Redesigning a minibinder for a phosphagen kinase domain protein

The target is a phosphagen kinase C-terminal domain-containing protein from Eubacteriales.

Target sequence, which may be one domain of the protein: MHKWYQEAGEQNDVVISTRVRLARSLPGYPYPKRMNAAGRQQVEQMIYEAATNENAAVGHQFAYWRMEDIGRTDGLSLAERRLVQPDFPADRMGGLLVTQDESLSLLVNGEDHLRIQVFRAGMELESAYAEADHLDTILDKELHFAFDPKLGYLTQDPANLGTGMRASVLLHLPALHESGSIGRIAAGLAKLGLVLEEEPFDPSNEEEQTSRYLLSNRLTLGLNEEEALRNLKSIAQQLLVQERTARLSLAEKLEMQDAVSRALGVLQSAKMLGEQELPDLLYRVRLGIAAGLISGVGVEKIDALLMELQPATLTLACGRRLSQSQRDGLRAEVVQRVLG

Starting minibinder: GPEEIYEALMKEIEEAPEDEKEEVANRNLDKLAEMVKKQQKKDLDDLDDEDEEERRRGRGWFKISETHKELYRYAIAINQVLQEIKVKKDLNS

Predicted structure:
């Protein structure tokens, strides 16, 4: 079964993925954190029926996950695969509708009654928005999303008022990271209503060396979707050029060539790979592929491994409980099949 | 107009001493960013309530003025110059 993150996306030497999220509320209901159980169930039913009727279901088949019904490992895996925030399953109050390839999902009764979420591999802001907008339009006809002439779509967090849109691209910027430029670049982008910030693969690992950055729009009020996406794309393209330029200099350094070669050697030879060391090694190899130091494998293979070898997701794929040692061994085996 | 303002701000960056270019570019980006914020507020204050249905349907909840689009594009261009200056300095250190 194919997943969106297995695709070889556009500009993927720098752009790992694209995400577009639309936040919506239903008129006449309190926001989810203030609703009682009966209200929450009614909103859930309304959204489920709207999303699964014939008009909305054309081209989409949703699996439905109620947070109150799933196990802890299921919830952890949903968060690992970026479908929910880590605390969403723990509240046990919301629901998730998701397509088979996981590129389209609906979060129900999180901060807002509904968030429509679309992922793409690589740089695909327009395609991601077009899919989100299409479903948003269909659902709006059924649900009549709360809208104010001055504030736009109403949302629990005032920061989302207006479009309700959060669009982002996840970037691998190791060369700009090494040059020490990121902080000053981010400060300039903040003046333009854009956010560039580090996006750790594992927030609990303080020694992580993955150079992952998320570029997103902050401004939702006073800017429409088309202009926000155009501005985000223009800035992402500027960063792509700068990373590629800096990467040429970085790749000529023997120390970097050695670091890439050592990471590849460990990945090809290890019999056990720990969950905290693996992302650092894989992202080093990712730089090596992007810089032309490694051939014969695309970065999309690295990105798929990073997603699939996370502990809860790997456990679910195996279909049985695994000790840490068993997970470490299985990781090493899977990595060797791709890189060996 | 916005084009004339942009050209003057760019000329100021180009004519600045090399060790001052980053500060001048940063200051001029601030100036354009403030102009964008002012125009954004003006566009919001000019919204017509009778256009609610168009705002709901028309690629965002309200119409963006051409002045806002121009100012923002010029701010992006100055940001590009500022980023190039910053990255060049960092690579040389």
């Amino acid at each position: 079964m194919h997943k969106w993150y297995q695709e070889a996306g556009e500009q993927n030497d720098v752009v790992i993925s694209t995400r577009v999220r639309l936040a919506r509320s239903l008129p006449g209901y309190p926001y989810p954190k203030r609703m009682n159980a009966a209200g929450r169930q009614q909103v859930e039913q309304m959204i489920y029926e709207a999303a699964t009727n014939e008009n909305a279901a054309v081209g989409h088949q949703f699996a439905y996950w109620r947070m109150e019904d799933i196990g802890r490992t299921d919830g952890l895996s949903l968060a690992e695969r970026r479908l929910v925030q880590p605390d969403f399953p723990a509240d046990r109050m919301g629901g998730l509708l998701v397509t088979q390839d996981e590129s389209l999902s609906l979060l129900v009764n999180g901060e807002d009654h509904l968030r429509i979420q679309v992922f793409r591999a690589g740089m695909e802001l327009e395609s991601a928005y077009a899919e989100a907008d299409h479903l948003d339009t269909i659902l709006d006809k059924e649900l009549h999303f709360a809208f104010d002439p001055k504030l736009g779509y109403l949302t629990q967090d005032p920061a989302n008022l207006g479009t309700g849109m959060r669009a982002s691209v996840l970037l691998h910027l190791p060369a700009l990271h090494e040059s020490g430029s990121i902080g000053r670049i981010a400060a300039g982008l903040a003046k333009l209503g854009l956010v560039l910030e580090e996006e750790p693969f594992d927030p609990s690992n303080e020694e992580e060396q993955t150079s992952r950055y998320l570029l997103s729009n902050r401004l939702t009020l006073g800017l429409n979707e088309e202009e926000a996406l155009r501005n985000l794309k223009s800035i992402a393209q500027q960063l792509l050029v700068q990373e590629r330029t800096a990467r040429l200099s970085l790749a000529e350094k023997l120390e970097m060539q050695d670091a890439v070669s050592r990471a590849l050697g460990v990945l090809q030879s290890a019999k056990m790979l720990g969950e905290q060391e693996l992302p650092d090694l894989l992202y080093r190899v990712r730089l090596g592929i992007a810089a032309g130091l490694i051939s014969g494998v695309g970065v999309e293979k690295i990105d798929a491994l990073l997603m699939e070898l996370q502990p809860a997701t790997l456990t679910l794929a195996c279909g049985r409980r695994l000790s840490q040692s068993q997970r470490d061994g299985l990781r090493a085996e899977v990595v060797q099949r791709v890189l060996g | 107009g916005p084009e004339e303002i942009y050209e003057a701000l760019m000329k100021e960056i180009e004519e600045a001493p090399e060790d001052e270019k980053e500060e001048v570019a940063n200051r001029n980006l601030d100036k354009l960013a403030e102009m964008v914020k002012k125009q954004q507020k003006k566009d919001l204050d000019d919204l017509d309530d009778e256009d609610e249905e168009e705002r709901r349907r028309g690629r965002g909840w309200f119409k963006i003025s051409e002045t806002h689009k121009e100012l923002y594009r010029y701010a992006i261009a100055i940001n590009q110059v500022l980023q190039e200056i910053k990255v060049k300095k960092d690579l040389n250190s």

Every structure here is modeled, and every verdict on binding is a prediction from a computed interface score rather than a measurement.

The first mutant changes the binder from E to P at position 22 and from Q to I at position 40, both in helix 2. The result is a large predicted loss. In the parent sequence, meaning the best design so far, E22 only grazes target R184, while Q40 hydrogen bonds to the backbone of target L221 and rests against G222. The mutant cannot be placed reliably on the target, so its contacts are unknown. Proline can disrupt a helix and isoleucine's side chain cannot hydrogen bond, so either could be responsible. Neither is kept.

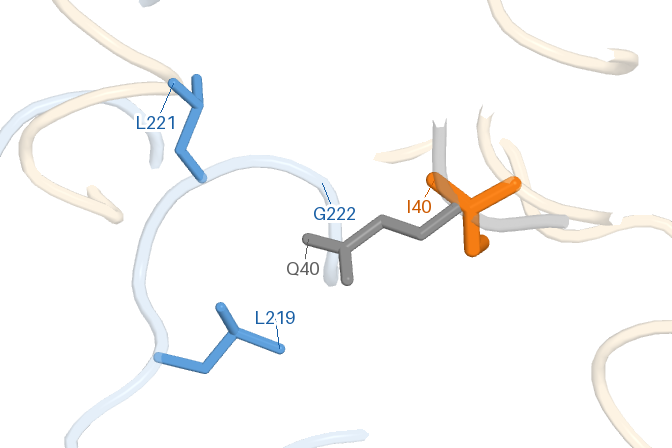
Q to I at position 40, overlaid on the parent's pose, with the old side chain gray, the new one orange, and target L219, L221 and G222 blue. In every panel, a dashed line is a polar contact in that particular model; the text goes by what most predictions agree on, which may be fewer bonds.

Next comes W to G at position 61, in the loop between helices 2 and 3. This mutant is far inferior by the score and is dropped. The tryptophan lies against target F147, G152, G162, T163 and L221, whereas the glycine version yields no trustworthy model of the complex. Removing the side chain entirely probably costs nonpolar packing, and may also make the loop too flexible.

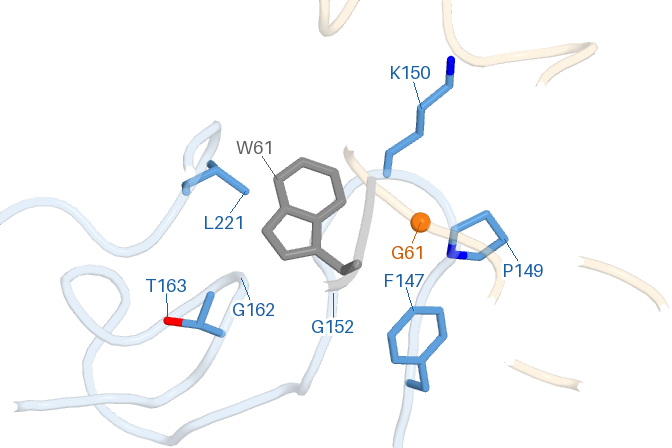
W to G at position 61, overlaid on the parent's pose, with target residues including F147, G162 and L221.

Changing N to F at position 79, in helix 3, brings a predicted gain. The asparagine touches only target L192, but phenylalanine also reaches G188, L189 and I235. This patch is nonpolar, so a hydrophobic side chain plausibly suits it better than an amide that needs hydrogen bond partners. The gain comes despite a few lost contacts, including a hydrogen bond from binder Q80 to target Q238. This mutant becomes the parent sequence.

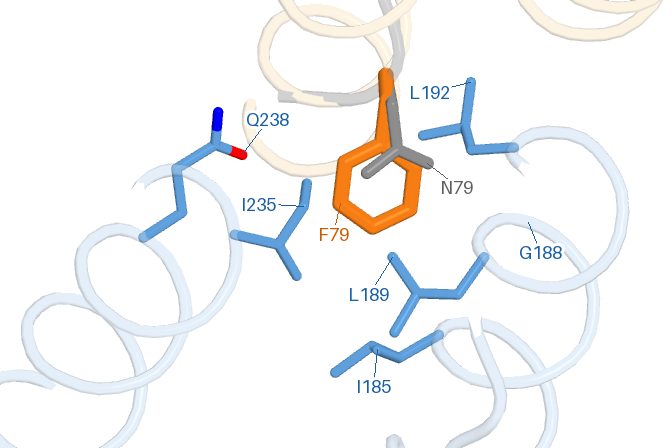
N to F at position 79, with target residues including G188, L189, L192 and I235.

Back in the loop, W to V at position 61 leaves the score about the same. Valine gives up target F147 and G152, keeps G162, and picks up Y153 and T163. Next door, binder F62 adds contacts with target G162 and L221. Compared with glycine, this suggests that a modest hydrophobic side chain is enough, perhaps because its neighbor shares the work. The parent sequence keeps W61.

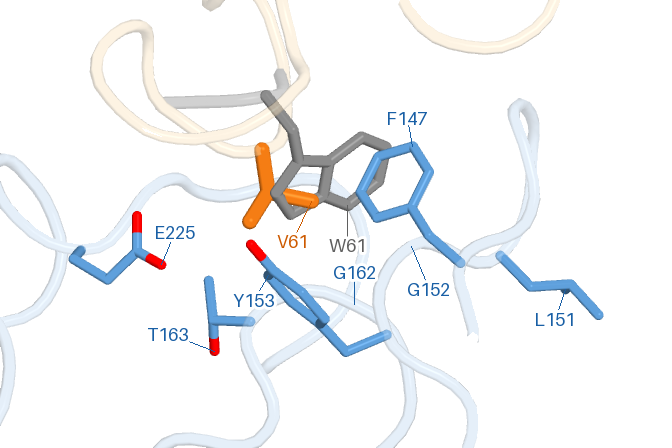
W to V at position 61, with target residues including F147, Y153, G162 and T163.

The next mutation is K to I at position 86, in helix 3, and it produces a large predicted gain. The lysine holds its positive charge close to target R184, which is also positive. Isoleucine still leans on R184 and adds target S181 and I185, while binder L29 and F79 gain packing too. The likely benefit is twofold: a repulsion disappears, and a nonpolar side chain covers more of the target helix. I86 joins the parent sequence.

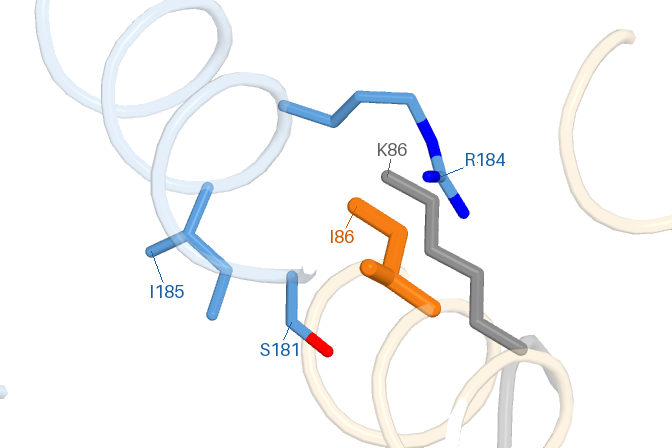
K to I at position 86, with target S181, R184 and I185.

A double mutant pairs E to K at position 22, in helix 2, with L to H at position 47, in the loop. It is inferior by the score. In the current parent, E22 forms a salt bridge with target R184, and lysine turns that attraction into a meeting of like charges. L47 packs against target K150 and hydrogen bonds to it through its own backbone, while histidine only brushes P149 and K150. Either change could explain the loss, and both are discarded.

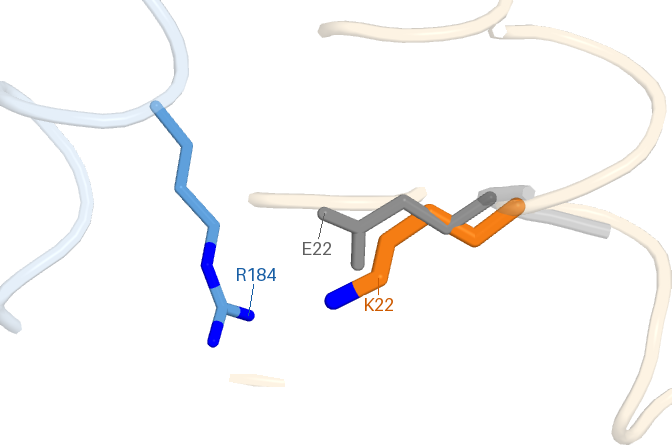
E to K at position 22, with target R184.

Combining R to L at position 56, in the loop, with V to Q at position 87, in helix 3, gives a predicted loss. R56 makes a salt bridge with target D140, hydrogen bonds with F145 and Y153, and lies against H144 and F147. Leucine retains only a faint contact with F147. Glutamine at 87 gains target T245 and a hydrogen bond to the backbone of Q242, but loses valine's nonpolar contact with L176. The cost cannot be assigned to one site, and the parent sequence stands.

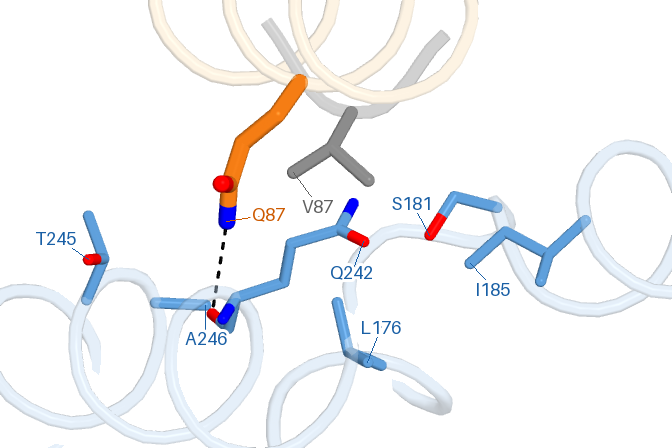
V to Q at position 87, with target residues including L176, Q242 and T245.

Two mutations in helix 3 follow, H to L at position 68 and Q to M at position 83. The pair is superior by the score. Position 68 hardly reaches the target with either side chain. At 83, methionine gives up a hydrogen bond to target Q242, keeps the packing against I185, Q238 and Q242, and adds L239. Extra hydrophobic contact is a reasonable explanation, although leucine might also help by favoring the helix, and neither mutation is tested alone. Both enter the parent sequence.

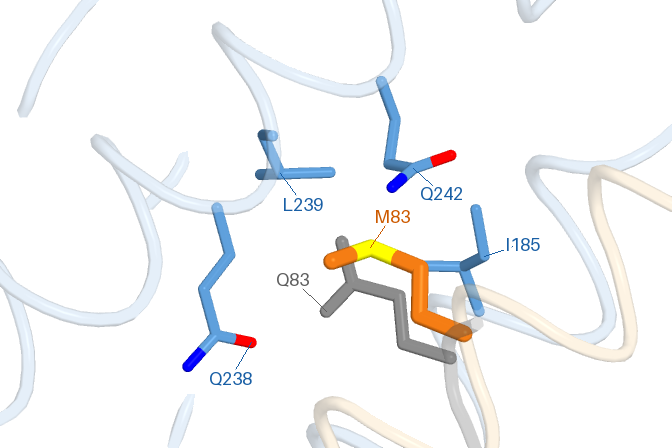
Q to M at position 83, with target I185, Q238, L239 and Q242.

With R to Y at position 56, in the loop, the prediction is essentially unchanged. In this parent's model, R56 no longer has its salt bridge to target D140. Tyrosine preserves the packing against target F147 but loses a backbone hydrogen bond to Y153, while binder W61 gains a hydrogen bond to target P149. Covering F147 may matter more here than carrying a charge. R56 stays.

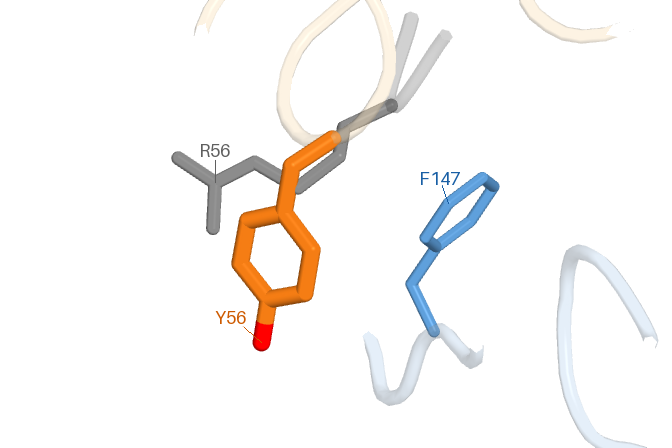
R to Y at position 56, with target F147.

Another helix 3 mutant carries Y to R at position 72 and F to I at position 79. It scores about level with the parent sequence. Arginine trades a hydrogen bond to the backbone of target L192 for one to G222, stays against L223, and adds a salt bridge with E227. Isoleucine holds target L189, L192 and I235 but loses I185 and G188. The effects may cancel, or both may be small. Neither mutation is adopted.

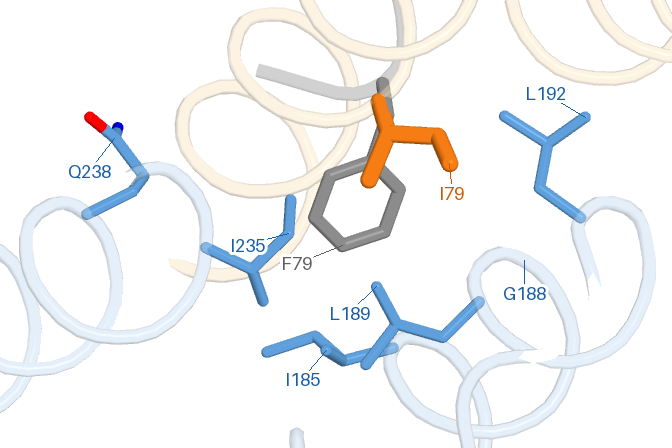
F to I at position 79 in the double mutant, with target residues including I185, L189, L192 and I235.

L to D at position 47, in the loop, together with Q to F at position 80, in helix 3, yields no clear predicted change. Aspartate loses most of leucine's hold on target K150. Phenylalanine exchanges a hydrogen bond to target Q238 for broader packing across S234, I235 and Q238. One site could be offsetting the other, but the pair cannot establish that. The parent sequence is retained.

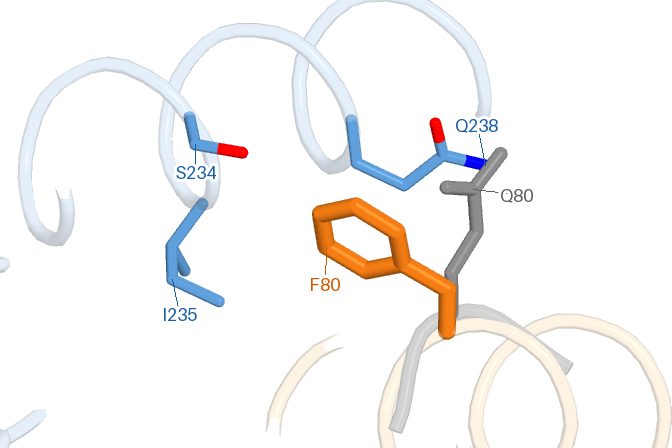
Q to F at position 80, with target S234, I235 and Q238.

Shortening E to D at position 84, in helix 3, makes little difference to the score. Glutamate only skims target Q242, whereas aspartate hydrogen bonds to it. Such a bond may be worth little because water can satisfy the same groups. The mutation is not carried forward.

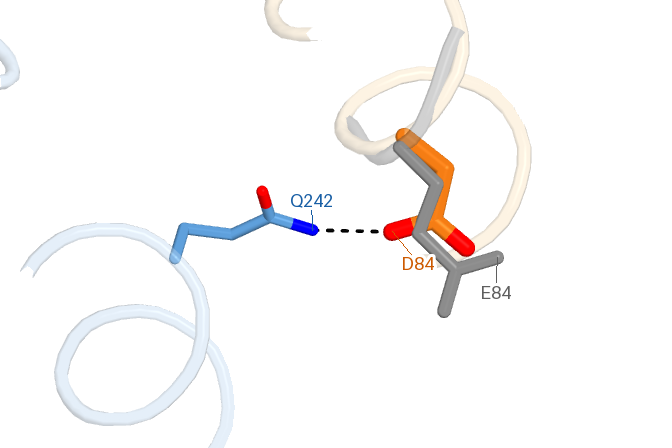
E to D at position 84, with target Q242.

The loop mutation R to H at position 57 is roughly neutral by the score. Arginine's hydrogen bond to target T137 disappears, and histidine makes only glancing contact with D140 and Y153. Binder I64 and K69 also lose their packing against target E227. These contacts appear dispensable, though the parent sequence keeps R57.

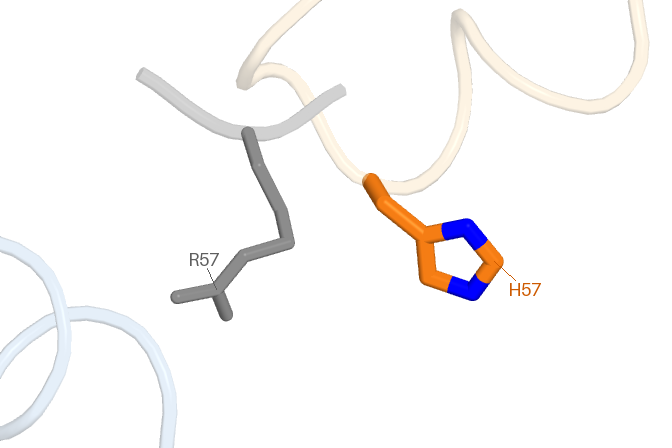
R to H at position 57, with the parent overlaid on the mutant's pose and no target residue near enough to draw.

On its own, F to I at position 79, in helix 3, comes out about even with the parent sequence. Isoleucine again keeps target L189, L192 and I235 while losing I185 and G188, and binder Y72 and A75 gain contact with L192. The position seems to need a hydrophobic side chain, but not necessarily a ring. F79 remains.

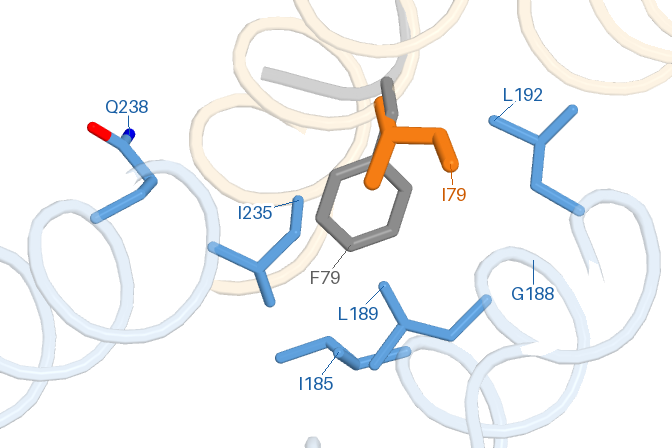
F to I at position 79 alone, with target residues including I185, L189, L192 and I235.

The best design overall carries four mutations, all in helix 3: H to L at position 68, N to F at 79, Q to M at 83 and K to I at 86. It shows a large predicted gain over the start, and its interface is modeled with confidence.

Final sequence: GPEEIYEALMKEIEEAPEDEKEEVANRNLDKLAEMVKKQQKKDLDDLDDEDEEERRRGRGWFKISETLKELYRYAIAIFQVLMEIIVKKDLNS

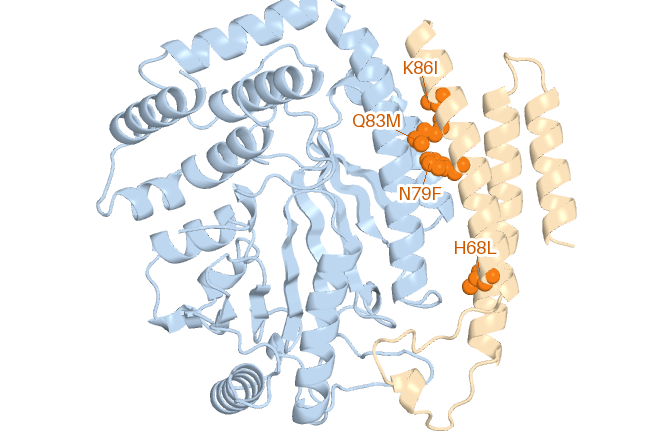
The whole final complex, with the target pale blue, the binder pale orange, and side chains that differ from the start as orange spheres.

Against this target, the predictions favor a hydrophobic face on binder helix 3, laid over target I185, L189, L192, I235 and L239. The clearest evidence is for isoleucine at 86 and phenylalanine or isoleucine at 79. Methionine at 83 and valine at 87 fit the pattern, although their support comes from double mutants. In the loop, position 61 favors a nonpolar side chain, with tryptophan and valine scoring alike, and position 56 accepts arginine or tyrosine against target F147.

Around that packing, the best model pairs acidic binder residues with basic target ones: E22 and D90 with R184, and D30 with K191. The predictions argue against lysine near target R184, most clearly at binder position 86, and against glycine at 61. They also disfavor proline at 22 combined with isoleucine at 40, and leucine at 56 combined with glutamine at 87. Gaining or losing a single hydrogen bond, as at 84 or 57, matters less to predicted binding than covering the target's nonpolar surface and keeping like charges apart.